# Antibody Fv variants against the bovine POU5F1 POU-specific domain

The target was the POU-specific domain of POU domain, class 5, transcription factor 1, from Bos taurus.

Target sequence: DIKALQKDLEQFAKLLKQKRITLGYTQADVGLTLGVLFGKVFSQTTICRFEALQLSFKNMCKLRPLLQKWVEEAD

Starting Fv, numbered sequentially along each chain: VH: QVQLVQSGAEVKKPGASVKVSCKASGYTFTPALMNWMRQAPGQGLEWMGWILVKRGEATYADKFQGRVTFTLDTSISTAYMELSRLRSDDTAVYYCARMISEDEKPLLDYWGQGTLVTVSS VL: DVVMTQSPLSLPVTLGQPASISCRSSQSLLDPEGKSLLHWYLQKPGQSPQLLIYLASKRFSGVPDRFSGSGSGTDFTLKISRVEAEDVGVYYCMQFEEAPLTFGQGTKLEIK

All complexes were modelled, and their binding outcomes were predicted rather than measured.

## 1. Heavy-chain R55M

Arg55 in CDR-H2 hydrogen-bonded to target Tyr25. With R55M, predicted binding held steady, and the starting design remained the baseline. Methionine packed against Tyr25, while heavy-chain Glu57 reached target Val36, so packing may have offset the lost bond.

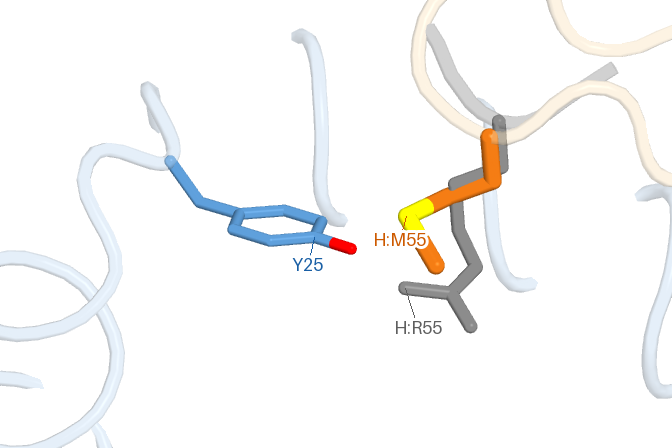
Heavy-chain R55M near target Tyr25, with the old side chain gray, the new one orange and the target blue. Here and below, any dashes link polar atoms that lie close in one sampled model; a bond that most other predictions lack is treated as absent in the text.

## 2. Heavy-chain L52A

Leu52 in CDR-H2 lay against Leu32, Thr33 and Val36 on a target helix. Relative to the baseline, L52A was predicted to bind worse and was dropped. Alanine only grazed Val36, and CDR-H3 lost backbone hydrogen bonds to target Thr45. A methyl group was probably too small to cover this largely nonpolar patch.

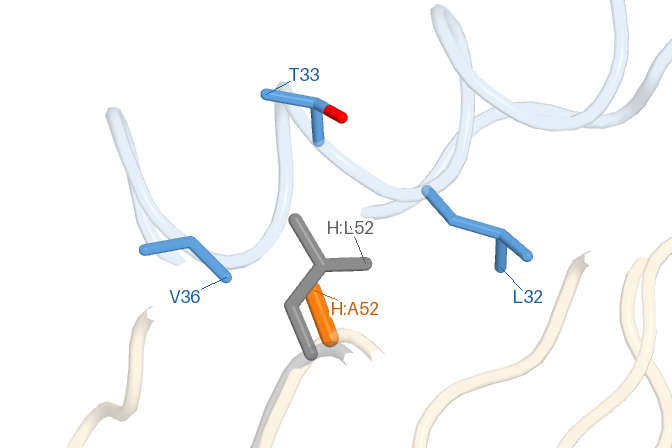
Heavy-chain L52A near target Leu32, Thr33 and Val36.

## 3. Heavy-chain D103G

Asp103 in CDR-H3 hydrogen-bonded to target Thr45 through its backbone. The D103G substitution slightly increased predicted affinity and entered the baseline. Glycine kept that bonding and added a bond to target Gln44. Nearby, heavy-chain Ser101 bonded to the backbone of target Ala28, and heavy-chain Glu104 formed a salt bridge with target Arg49. Glycine's conformational freedom probably let the loop fit more closely.

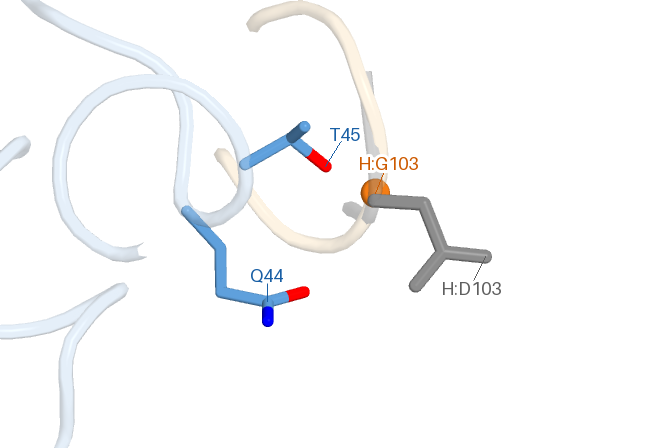
Heavy-chain D103G near target Gln44 and Thr45.

## 4. Heavy-chain G103S

The backbone of Gly103 bonded to target Gln44 and Thr45. Versus the baseline, G103S was predicted to bind slightly worse, so glycine stayed. Serine only brushed target Ser43, Gln44 and Thr45, and heavy-chain Glu104 lost its backbone bond and salt bridge. Like aspartate, serine may have restricted the loop's shape.

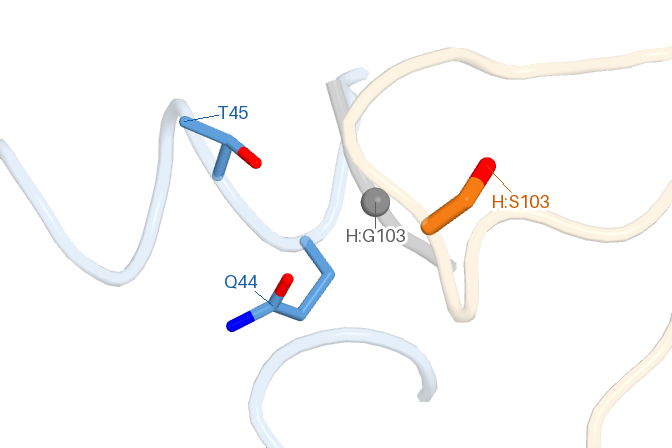
Heavy-chain G103S near target Gln44 and Thr45.

## 5. Heavy-chain P31F

Pro31 in CDR-H1 lightly touched target Asp29 and Leu32. With P31F, predicted binding weakened, and proline was retained. The larger ring made the same faint contacts, while heavy-chain Lys54 lost its bond to target Gly24 and heavy-chain Glu104 its salt bridge. Either added bulk or lost rigidity may have unsettled the neighboring loops.

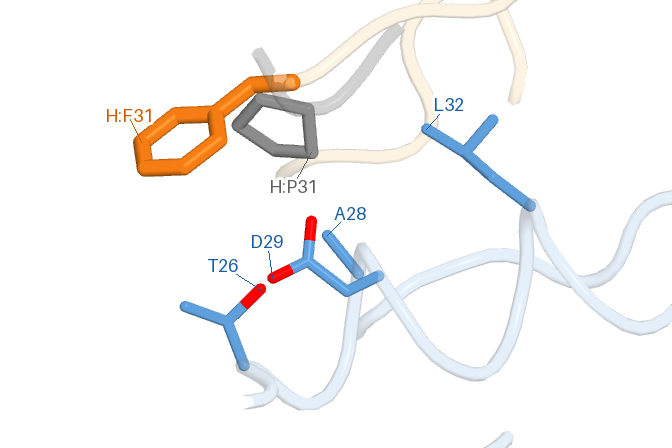
Heavy-chain P31F near target Thr26, Ala28, Asp29 and Leu32.

## 6. Heavy-chain R55T

In this baseline, Arg55 rested against target Thr33. R55T was predicted to bind about as well and was not kept. Threonine barely reached target Tyr25. Together with the methionine variant, this suggested that position 55 contributed little.

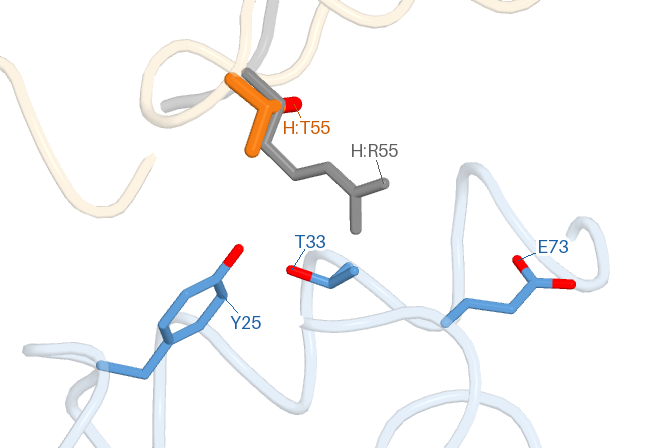
Heavy-chain R55T near target Tyr25, Thr33 and Glu73.

## 7. Light-chain E33H

Glu33 in CDR-L1 formed a salt bridge with target Arg49 and touched target Leu55. The E33H substitution left predicted affinity essentially unaltered, so glutamate stayed. Histidine packed against and hydrogen-bonded to target Thr46 and Arg49, plausibly compensating for the missing charge pair.

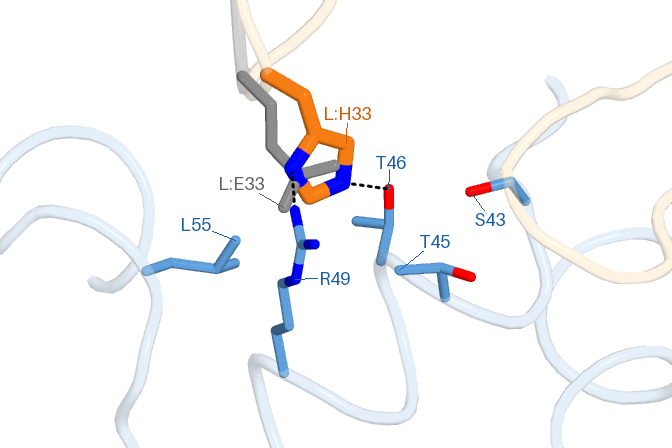
Light-chain E33H near target Ser43, Thr45, Thr46, Arg49 and Leu55.

## 8. Light-chain P32I

Pro32 in CDR-L1 contacted target Phe42 and Asn59, bonding to the latter through its backbone. Versus the baseline, P32I was predicted to bind slightly better and was carried forward. Isoleucine kept the Asn59 interactions but lost Phe42, while heavy-chain Arg55 regained its bond to target Tyr25. These contacts did not clearly explain the gain.

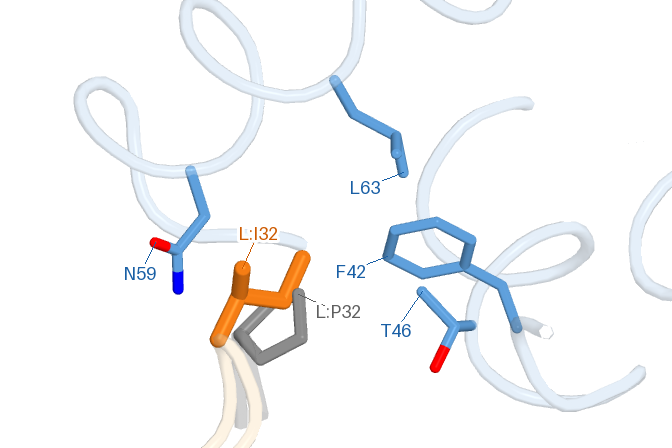
Light-chain P32I near target Phe42, Thr46, Asn59 and Leu63.

## 9. Heavy-chain K105A

Lys105 in CDR-H3 had no lasting contact with the target. With K105A, predicted binding improved, and the variant became the baseline. Alanine skimmed target Ser43, and heavy-chain Glu102 settled against target Gln44. Removing a long, positive side chain may have eased crowding, or repulsion from a target surface bearing Lys40 and Arg49.

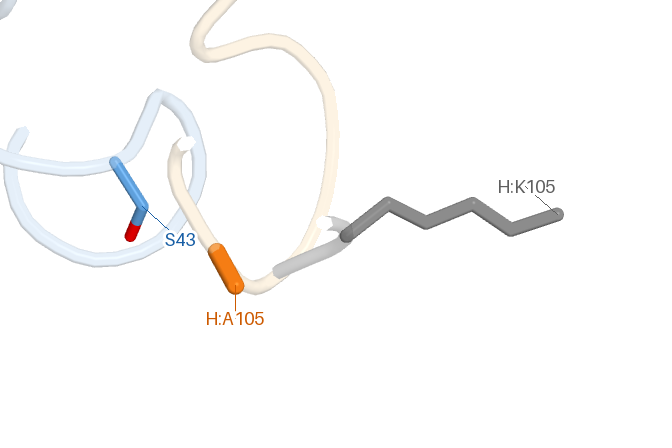
Heavy-chain K105A near target Ser43.

## 10. Light-chain E97F

Glu97 in CDR-L3 formed a salt bridge with target Lys40. Relative to the baseline, E97F was expected to bind about the same and was set aside. Phenylalanine packed against Lys40, whose long hydrocarbon stem probably allowed nonpolar contact to replace charge pairing.

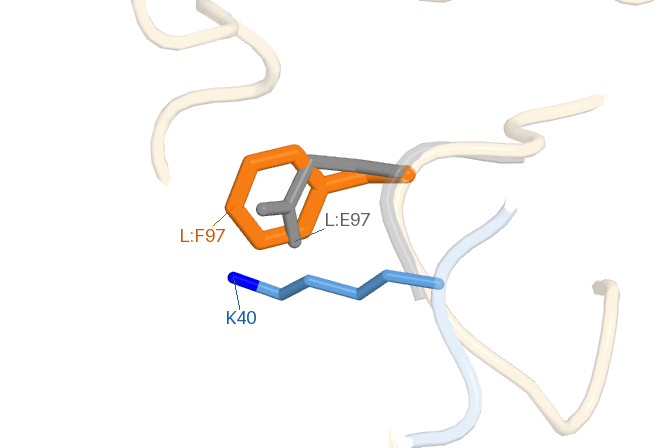
Light-chain E97F near target Lys40.

## 11. Light-chain E33Q

Glu33 now engaged target Thr46 as well as Arg49 and Leu55. The E33Q substitution made no clear difference to predicted affinity and was not adopted. Glutamine hydrogen-bonded to Thr46 and Arg49 and still touched Leu55. As with histidine, hydrogen bonding seemed sufficient without a negative charge.

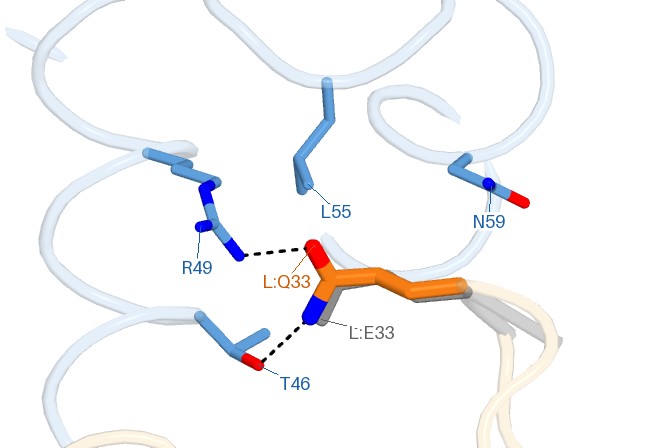
Light-chain E33Q near target Thr46, Arg49, Leu55 and Asn59.

## 12. Light-chain K35L

Lys35 in CDR-L1 sat near another positive residue, target Arg49. Versus the baseline, K35L was predicted to bind about equally well, and lysine stayed. Leucine removed the like-charge pairing but found no stable contact. Any repulsion was probably mild, or its relief was offset by packing lost elsewhere.

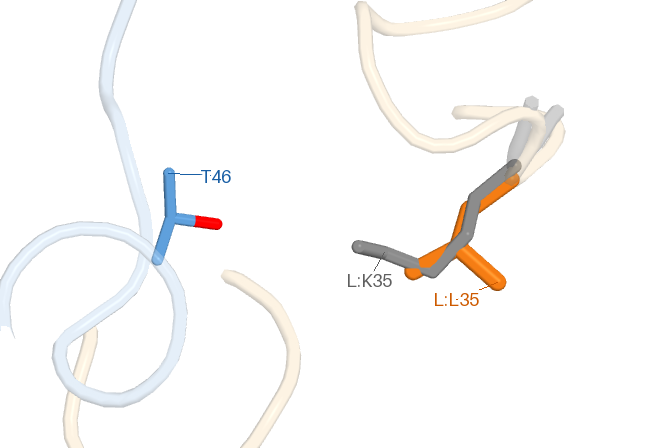
Light-chain K35L near target Thr46.

## 13. Heavy-chain W50Y

Trp50 in CDR-H2 covered target Gly35, Gly39 and Val41. With W50Y, modelled binding held steady, leaving the baseline unchanged. Tyrosine lay against target Gly35, Val36 and Val41 and hydrogen-bonded to the Gly35 backbone. Glycines leave the main chain exposed, which likely suited either flat aromatic ring.

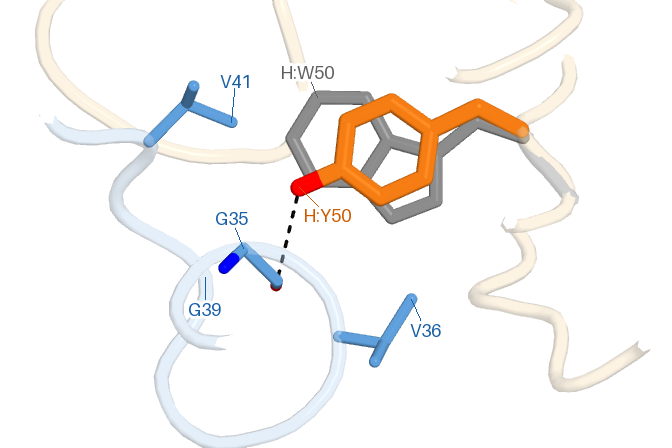
Heavy-chain W50Y near target Gly35, Val36, Gly39 and Val41.

## 14. Heavy-chain A32K

Ala32 in CDR-H1 made glancing contact with target Leu32. Relative to the baseline, A32K was predicted to bind similarly and was not kept. Lysine only grazed target Asp29 and Leu32. Heavy-chain Arg55 gained a salt bridge to target Glu73 while heavy-chain Leu52 and Lys54 lost contacts, shifts that may have cancelled out.

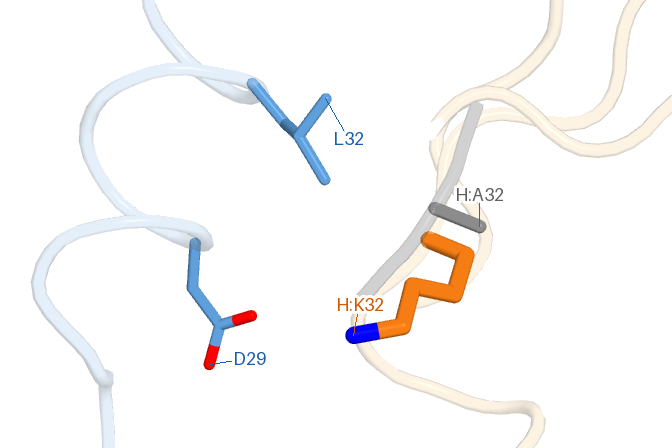
Heavy-chain A32K near target Asp29 and Leu32.

## 15. Heavy-chain E102N

Glu102 in CDR-H3 leaned on target Gln44. The E102N substitution did not appreciably alter computed affinity, so glutamate remained. Asparagine lightly touched target Ala28 and Gln44, and a backbone bond from heavy-chain Gly103 moved from target Gln44 to Ser43. The glutamate's packing appeared dispensable.

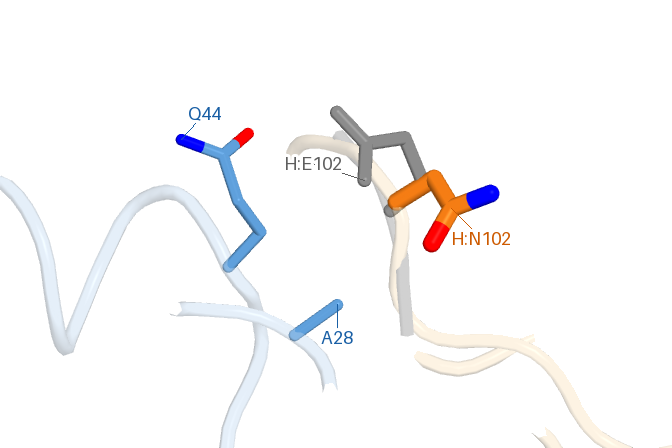
Heavy-chain E102N near target Ala28 and Gln44.

## 16. Heavy-chain W50Q

Trp50 still spanned target Gly35, Gly39 and Val41. Versus the baseline, W50Q was predicted to bind worse and was discarded. Glutamine made only marginal contact with target Gly35 and Val36. Since tyrosine had been tolerated, the likely loss was a broad aromatic face, which a flexible amide could not supply.

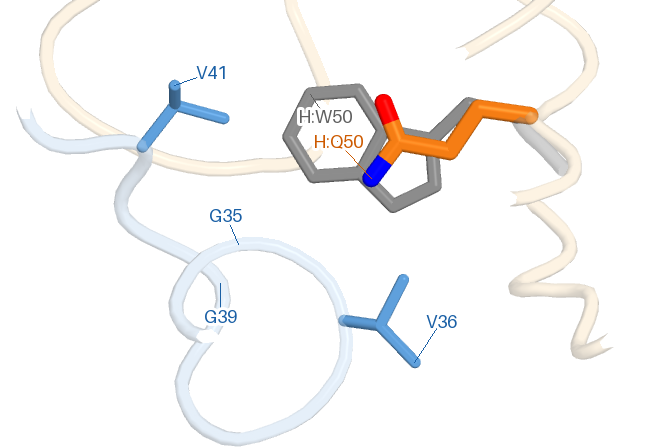
Heavy-chain W50Q near target Gly35, Val36, Gly39 and Val41.

## 17. Heavy-chain E104W

Glu104 in CDR-H3 hydrogen-bonded to target Thr45 and paired with target Arg49. With E104W, predicted binding stayed level, and the baseline stood. Tryptophan kept only the packing against Thr45, while light-chain Ile32 reached target Lys62. The polar interactions were apparently either minor or compensated.

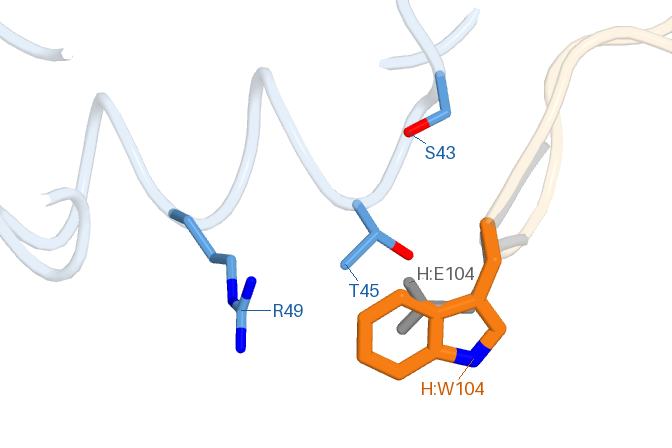
Heavy-chain E104W near target Ser43, Thr45 and Arg49.

## 18. Heavy-chain E104G

E104G removed the same side chain from target Thr45 and Arg49. Relative to the baseline, it was predicted to bind about the same and was not adopted. Glycine scarcely touched target Ser43 and Thr45. With both size extremes tolerated, this side chain probably added little, despite its salt bridge.

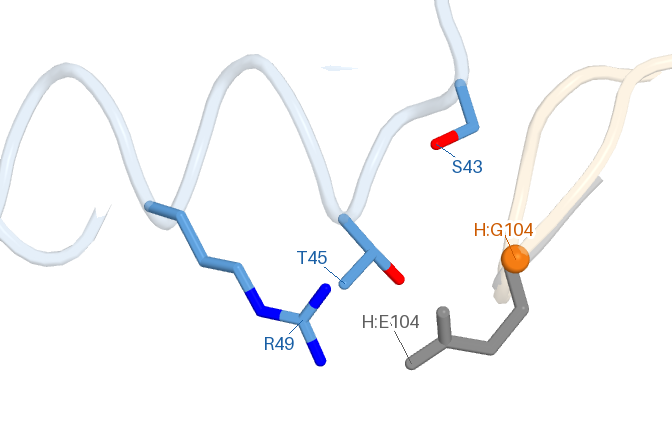
Heavy-chain E104G near target Ser43, Thr45 and Arg49.

## The best design and what the predictions favored

The best design combined heavy-chain D103G and K105A with light-chain P32I, and was predicted to bind far better than the start.

Final Fv: VH: QVQLVQSGAEVKKPGASVKVSCKASGYTFTPALMNWMRQAPGQGLEWMGWILVKRGEATYADKFQGRVTFTLDTSISTAYMELSRLRSDDTAVYYCARMISEGEAPLLDYWGQGTLVTVSS VL: DVVMTQSPLSLPVTLGQPASISCRSSQSLLDIEGKSLLHWYLQKPGQSPQLLIYLASKRFSGVPDRFSGSGSGTDFTLKISRVEAEDVGVYYCMQFEEAPLTFGQGTKLEIK

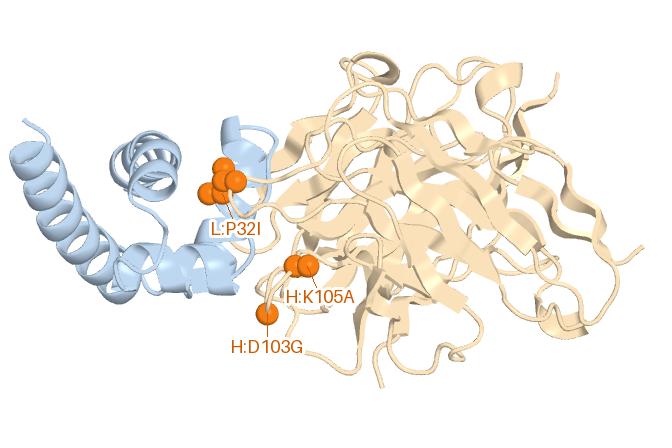
The final complex, with the target pale blue, the binder pale orange and the substituted side chains as orange spheres.

The predictions favored an aromatic ring at heavy-chain position 50, over target Gly35 and Val41, and leucine's nonpolar bulk at position 52, against the target helix. In CDR-H3 they favored glycine at 103, with its backbone bonded to target Gln44 and Thr45, and alanine over lysine at 105. Isoleucine had a slight, unexplained edge over proline at light-chain position 32.

Salt bridges from heavy-chain Glu104 and light-chain Glu33 and Glu97 were each replaceable, although they were never substituted together. The changes to avoid, according to the models, were shrinking heavy-chain Leu52 to alanine, removing the aromatic ring at heavy-chain position 50, adding a side chain to heavy-chain Gly103, and replacing heavy-chain Pro31 with bulky phenylalanine.